The target was a pentatricopeptide repeat-containing protein from a flowering plant, or possibly one domain of it. Its site was largely helical, with adjoining loops, and mixed acidic, polar and hydrophobic side chains.

Target sequence: MHSQEFVPDGTTISCVLPVVGDLEDSKMGIQIHGYVVKQGLEGDNCIVCALVDMYGKCGCSFEMKRVFDELARMDLGSCNALVSGLSRNGLVDDALHTFMQFKDQEIELNVVSWTSIIACCTQNG

The starting binder was an antibody Fv: VH: EVQLVESGGGLVQPGGSLRLSCAASGFIFKYWAMHWVRQAPGKGLEWVASIDIYYGGISYADSVKGRFTISADTSKNTAYLQMNSLRAEDTAVYYCARGLSYFFQRLLGVAFRYWGQGTLVTVSS VL: DIQMTQSPSSLSASVGDRVTITCRASQSISNYLAWYQQKPGSAPSLLIYSYNRLRSGVPSRFSGSRSGTDFTLTISSLQPEDFATYYCQQADSYGRYTFGQGTKVEIK

Folding the sequences together gives this model.
Amino acid sequence: MHSQEFVPDGTTISCVLPVVGDLEDSKMGIQIHGYVVKQGLEGDNCIVCALVDMYGKCGCSFEMKRVFDELARMDLGSCNALVSGLSRNGLVDDALHTFMQFKDQEIELNVVSWTSIIACCTQNG
Amino acid sequence: EVQLVESGGGLVQPGGSLRLSCAASGFIFKYWAMHWVRQAPGKGLEWVASIDIYYGGISYADSVKGRFTISADTSKNTAYLQMNSLRAEDTAVYYCARGLSYFFQRLLGVAFRYWGQGTLVTVSS
Amino acid sequence: DIQMTQSPSSLSASVGDRVTITCRASQSISNYLAWYQQKPGSAPSLLIYSYNRLRSGVPSRFSGSRSGTDFTLTISSLQPEDFATYYCQQADSYGRYTFGQGTKVEIK
């Protein structure tokens, strides 16, 4: 996408990030994240959730946690993405700790988050 | 069936010391924050001290700073409040309570969901 | 430090009355205020968290609301078992906690 094209907006970025995560294309993910910062789009909850999800899928645990710690708000999408990402990356205590905090506050996590926790616990003991 | 059971209260002279214990069961102790809250006879609730067991942060009310020490022993699932240089104004029922780990408290809000029965400390000549 | 000023200090009401208790923060705080009920001889019990979310098992006659720095606990139809003292609570950014002074609700 070059000099004669429209600049991607927040909606376009939110649609592209899940695909980048599914492809596990961490290099593209980092580039899109850099664009989000340059365009000042960090305030968009949909983009933050999509970044957390993308980094989790790519195995980028440090970047995933950093985005959540700095940008996430109390929304179900970001909470589910964090739990799923910690689980996918084998961070058992962090995943269980996080899951238990959300459960205690009666936050409903989706089936993917529950499945991820179970799989993480079985694989790592 | 979360349970918190305080012990160690009693009668003590001014300048004396006591150690309170809060035995915890029914949850993964290391994932939470533990709090001490006191209530002087006929008075309101006053927060005393907190420890985040997962991340290790500790905080004290100004009225007890330097005299009281909060700690936790994860091998015994027990929180402690060491009270030194006791004064008559420390006379109160002391409750322990469980809340969210500090990071998630900032995200999800304060909620001391579980409380013990309290243990009476009387500081009198 | 954030101060929580709770009013009234006590009130008397009849069964069926609507009861309102106010907690005012000395500065702007988030929506993360909690309300507790304490019956004589017992430990406090969480009623409401995040200013307006009922803990599971709390009767629907209890509700919480906010206007600026004023937080309100409402009991829409007072029942005999609601005789208790009520406390608001907040946490600051330094991991310290403040309770309101309490409101004693007495049934006429």

Heavy- and light-chain residues carry the prefixes H: and L:, and target residues carry none. Numbering is sequential along each chain. All structures and binding effects described here were computed, not measured in a laboratory.

At the outset, CDR-H1 and CDR-H2 lay around D93 and H97, CDR-H3 reached from F68 to Q105, and the light chain met Q105 and E106. Each design was built on the best one so far, called the reference, and compared with it.

When H:Q105G was modeled in CDR-H3, the complex was stabilized, and this design became the reference. Neither glutamine nor glycine held a steady contact with the target, but the neighbors shifted. H:F104 gained packing against L82 and H:R106 a hydrogen bond to the D69 backbone, while H:L108 lost I107. Glycine tolerates backbone angles that other residues resist, and may have let the loop settle closer.

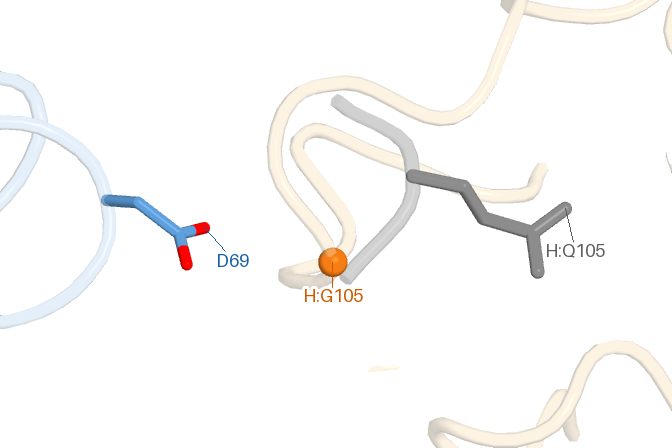
H:Q105G near D69, with the old binder laid onto the new pose, the old side chain gray, the new residue orange and the target blue. These views use one predicted model apiece and draw its polar contacts as dashes; the text follows the consensus of the predictions, so the two can differ.

H:L100P, also in CDR-H3, left predicted binding about unchanged and was not kept. Leucine had packed against Q101, D104 and Q105, whereas proline only grazed the two glutamines. H:L107 gained contact with F102. Leucine's packing on this polar patch was apparently dispensable.

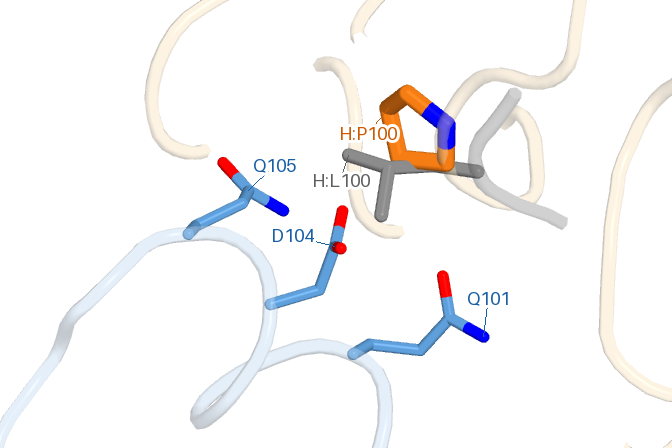
H:L100P beside Q101, D104 and Q105.

For H:L100P + H:S101T + H:A111G + L:S30N, the computed verdict was stabilizing, and the set became the reference. Proline again gave up packing, and threonine kept serine's hydrogen bonds to H97 and Q101. H:111 and L:30 had no lasting contact before or after. At the loop tip, H:F103 gained K65 and L82, while H:F104 exchanged L82 for F62. Better seating of these rings could explain the gain, although no single substitution could be credited.

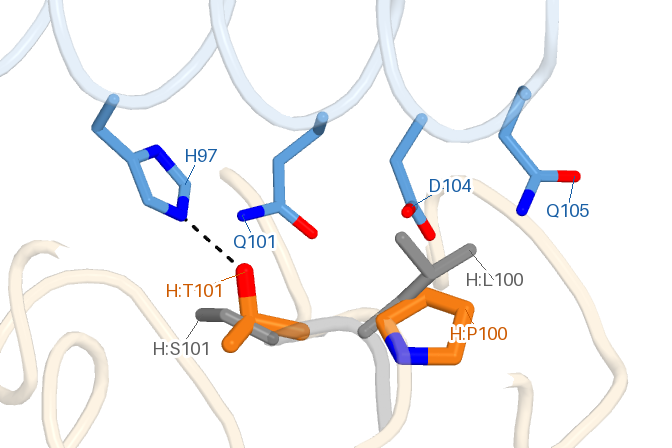
H:S101T and H:L100P with H97, Q101, D104 and Q105.

H:Y31L + H:Y54F + H:Y102H + H:F104Y read as a probable loss in predicted affinity and was discarded. Leucine at H:31 in CDR-H1 lost the hydrogen bond to D93 and packing on D93 and M100. Phenylalanine at H:54 in CDR-H2, lacking a hydroxyl, lost the bonds to D93 and D94. Tyrosine at H:104 kept K65 and D69 but left F62 and R66, while H:102 only brushed H97 in either form. Both polar anchoring and aromatic packing had thinned, and either might have been responsible.

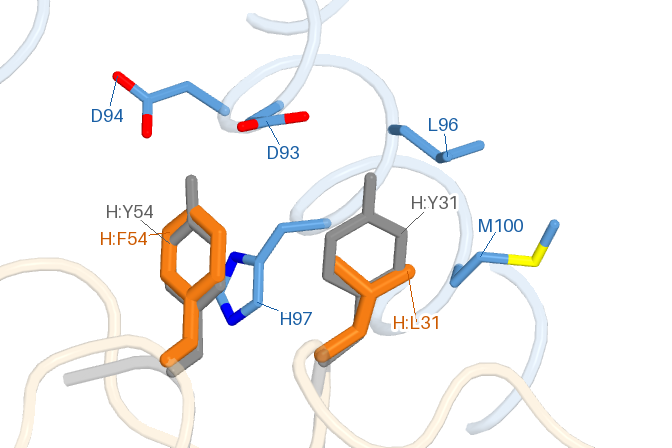
H:Y31L and H:Y54F with D93, D94, L96, H97 and M100.

H:K30H + H:R98S + H:R106Y rendered the binder far less potent in the model and was set aside. The salt bridges from H:K30 to D93 and from H:R98 to D104 disappeared. H:R106 had packed on D69 and M74 and hydrogen-bonded to D69 and the L71 backbone, whereas tyrosine retained only packing on D69. H:F104 and H:G105 lost contacts too. Removing three positive charges beside acidic residues was a plausible cause, though their shares could not be separated.

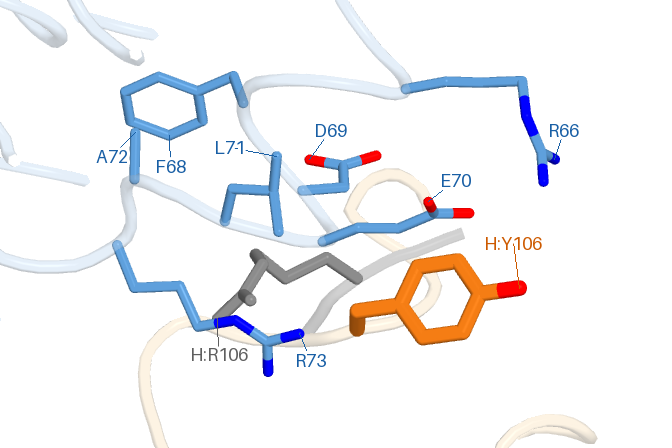
H:R106Y beside the target stretch from R66 to R73, including D69 and L71.

When H:R113P was modeled at the base of CDR-H3, the complex was essentially unaffected, and the reference stood. Arginine had formed salt bridges with D104 and E106, while proline hardly reached D104. New hydrogen bonds, from the H:V110 backbone to Q105 and from L:Y49 to the D104 backbone in place of Q105, may have compensated. Salt bridges can also be worth little when water solvates the separated charges well.

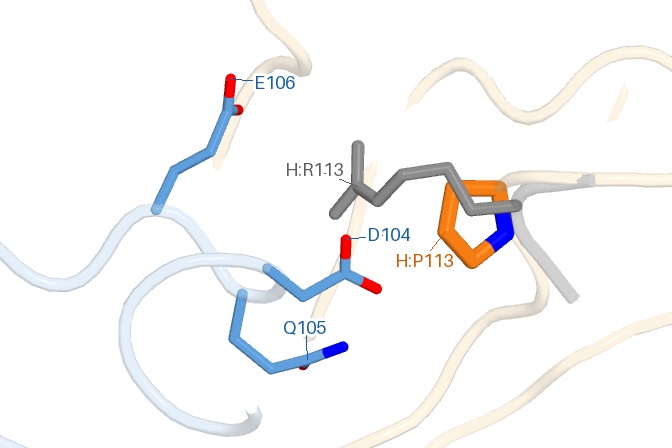
H:R113P with D104, Q105 and E106.

H:P100L + H:F103Y + H:R106F + L:A91V weakened predicted binding and was dropped. Leucine recovered its earlier packing, and L:91 stayed clear of the target. H:F103 had nestled against K65, L82, L86 and T98, but tyrosine left them to hydrogen-bond with D69, perhaps because its hydroxyl suited that largely nonpolar surface poorly. Phenylalanine at H:106 kept none of arginine's contacts, and H:F104 slipped from F62, R66 and D69. The loop tip appeared to have been displaced.

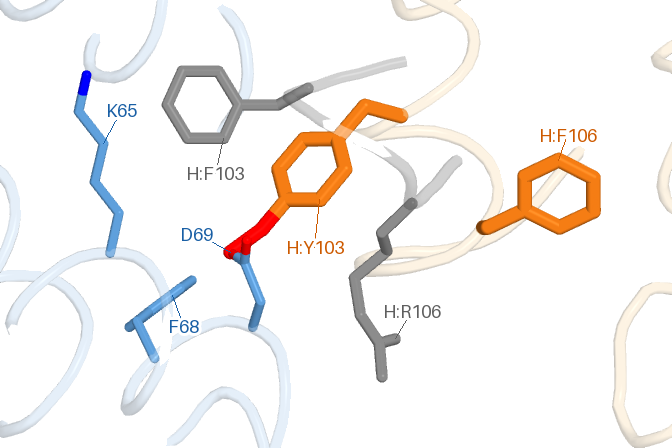
H:F103Y and H:R106F near K65, F68 and D69, with the old binder laid onto the new pose.

For H:Y31L alone, the computed verdict was neutral, so tyrosine stayed. Leucine still packed on L96, H97 and M100 and kept the backbone bond to Q101. Both the tyrosine's hydrogen bond and the H:K30 salt bridge to D93 were lost at no evident cost. This suggested that hydrophobic contact mattered more here, and that the earlier set containing H:Y31L had suffered from its other substitutions or their combination.

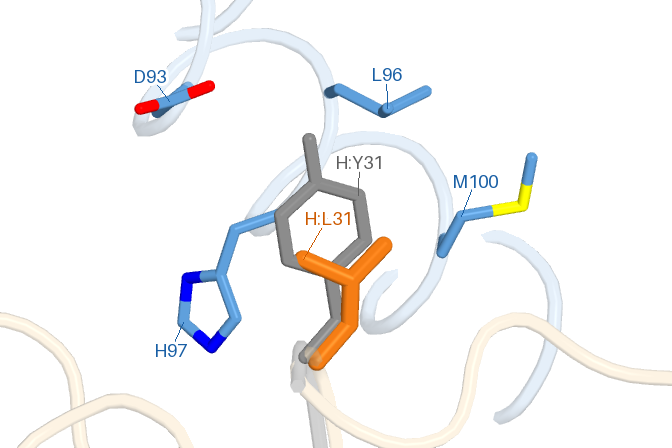
H:Y31L with D93, L96, H97 and M100.

H:Y31I + H:R113Q + L:Y49F amounted to a likely loss in modeled affinity and was not retained. Isoleucine held H97 and M100 but lost L96, and the bonds from H:30 and H:31 to D93 went again. Glutamine kept arginine's bond to the D104 backbone without the salt bridges. Phenylalanine at framework position L:49 preserved packing on Q105 and E106 but could not bond to the Q105 backbone. Since the links to D93 and the H:113 charge had each been dispensable, L96 and the L:49 hydroxyl were the likelier suspects.

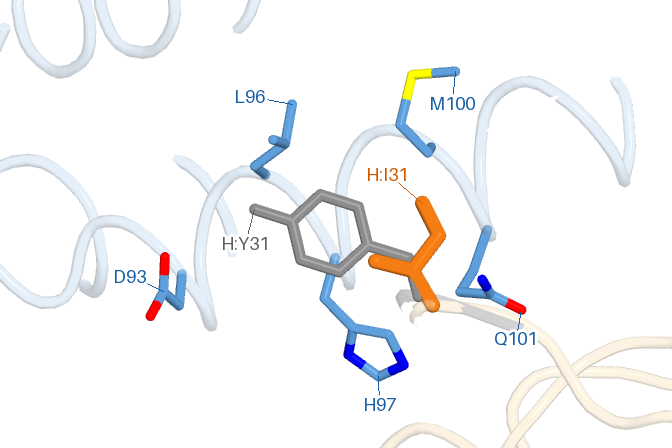
H:Y31I with D93, L96, H97, M100 and Q101.

H:T101N + H:L108Q + H:V110E made the binder less potent by prediction, leaving the reference in place. Asparagine added a side-chain hydrogen bond to Q101, and glutamate, like valine, only skimmed Q105. Glutamine at H:108 traded leucine's packing on Q101 and F102 for M74. H:R106 gained a salt bridge with D69, but H:F103 lost K65 and H:F104 lost F62 and R66. The added polar bonds apparently did not repay the lost packing.

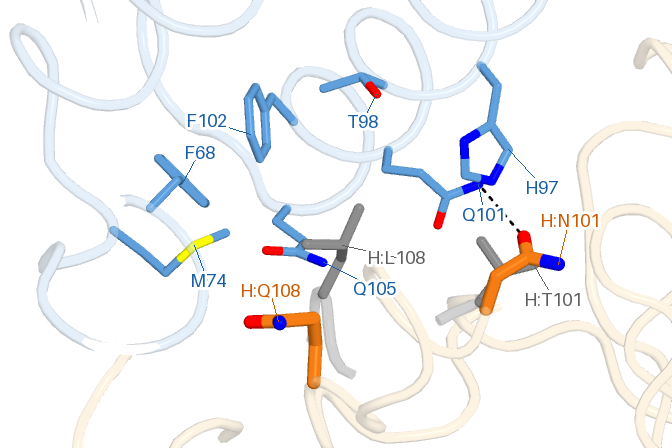
H:L108Q and H:T101N with F68, M74, H97, T98, Q101, F102 and Q105.

When H:P100L + H:T101S + H:G105Q + H:G111A was modeled, the complex was destabilized, and these reversions to the starting heavy chain were discarded. Leucine regained its packing, serine kept threonine's hydrogen bonds, and alanine grazed Q105. Glutamine, however, lacked the backbone bond to D69 that H:G105 had by then acquired. H:F103 also left K65 and L82, and H:F104 left F62, supporting the idea that the four replaced residues together positioned the aromatic tip.

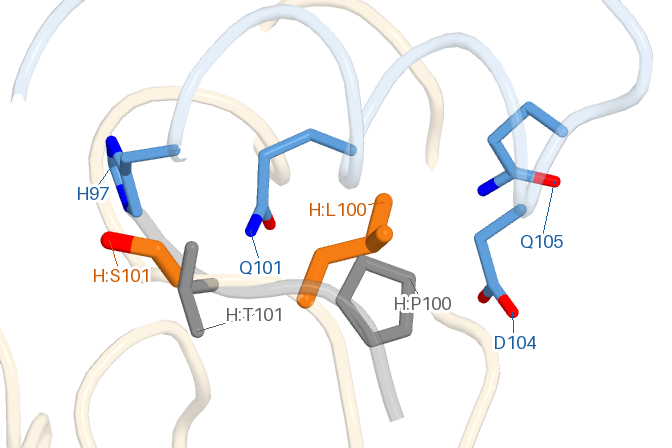
H:T101S and H:P100L with H97, Q101, D104 and Q105.

L:S56V, in CDR-L2, left computed binding much the same and was not adopted. Valine replaced serine's side-chain hydrogen bond to E106 with packing and preserved the backbone bond, seemingly an even trade.

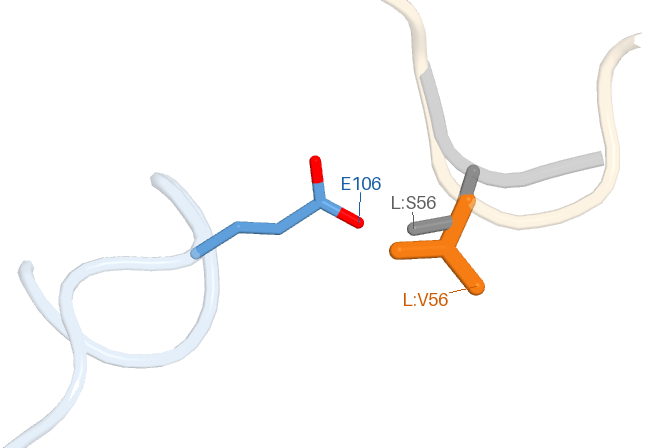
L:S56V beside E106.

For H:Y102F + H:V110A + L:Y94S, the predicted verdict was stabilizing, and this design became the reference. H:102 remained in glancing contact with H97, and L:94 in CDR-L3 had no steady contact in either form. Alanine at H:110 made a backbone hydrogen bond to Q105, which valine had only brushed. Its smaller side chain may have allowed a closer approach, but that substitution was not tested alone.

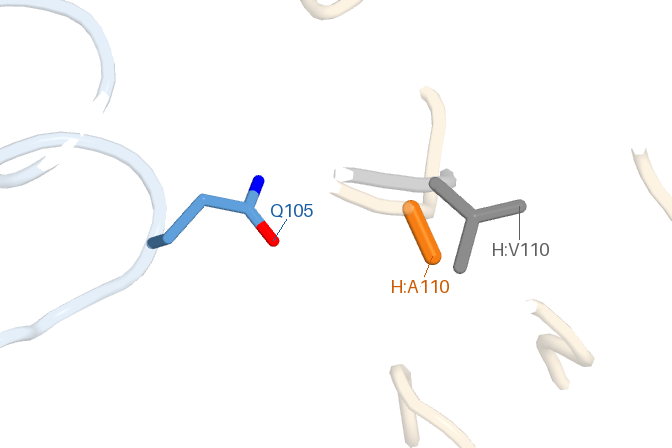
H:V110A beside Q105.

H:Y31V pointed to a loss in predicted affinity and was not carried forward. Valine kept H97, M100 and the backbone bond to Q101, but lost D93 and L96. H:I28 also lost M100, and H:R106 lost F68. Leucine had given up D93 without penalty while still reaching L96, so the β-branched valine and isoleucine probably lacked the reach or shape this position needed.

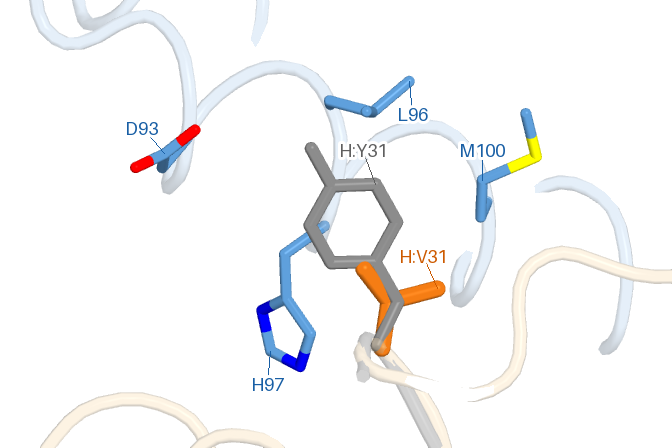
H:Y31V with D93, L96, H97 and M100.

The best design carried H:L100P + H:S101T + H:Y102F + H:Q105G + H:V110A + H:A111G + L:S30N + L:Y94S. It was predicted to bind far better than the starting antibody, with a confidently modeled interface.

Final sequence: VH: EVQLVESGGGLVQPGGSLRLSCAASGFIFKYWAMHWVRQAPGKGLEWVASIDIYYGGISYADSVKGRFTISADTSKNTAYLQMNSLRAEDTAVYYCARGPTFFFGRLLGAGFRYWGQGTLVTVSS VL: DIQMTQSPSSLSASVGDRVTITCRASQSINNYLAWYQQKPGSAPSLLIYSYNRLRSGVPSRFSGSRSGTDFTLTISSLQPEDFATYYCQQADSSGRYTFGQGTKVEIK

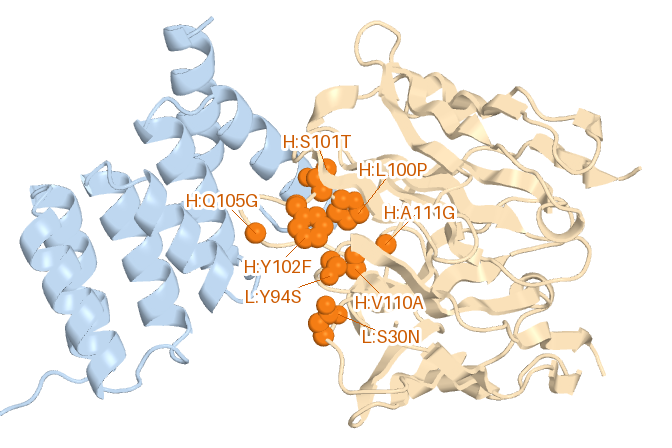
The final complex, with the target pale blue, the binder pale orange and side chains that differ from the start as orange spheres.

Overall, the predictions favored a well-seated CDR-H3 tip, with phenylalanine at H:103 against L82, L86 and T98, phenylalanine at H:104 against F62, K65 and R66, and leucine at H:108 against M74 and F102. Glycine at H:105 helped on its own, while proline at H:100, threonine at H:101, alanine at H:110 and glycine at H:111 were favored in combinations. H:31 called for tyrosine or leucine, able to reach L96. The best models also kept arginines at H:98 and H:106, facing D104 and D69, and tyrosine hydroxyls at H:54 and L:49, though these were never tested singly. The bonds from H:30 and H:31 to D93 and the side chains of H:113 and L:56 mattered less. The choices to avoid were β-branched residues at H:31 and, on the evidence of combined substitutions, aromatics at H:106, polar groups at H:103, H:104 or H:108, and the removal of several positive charges at once.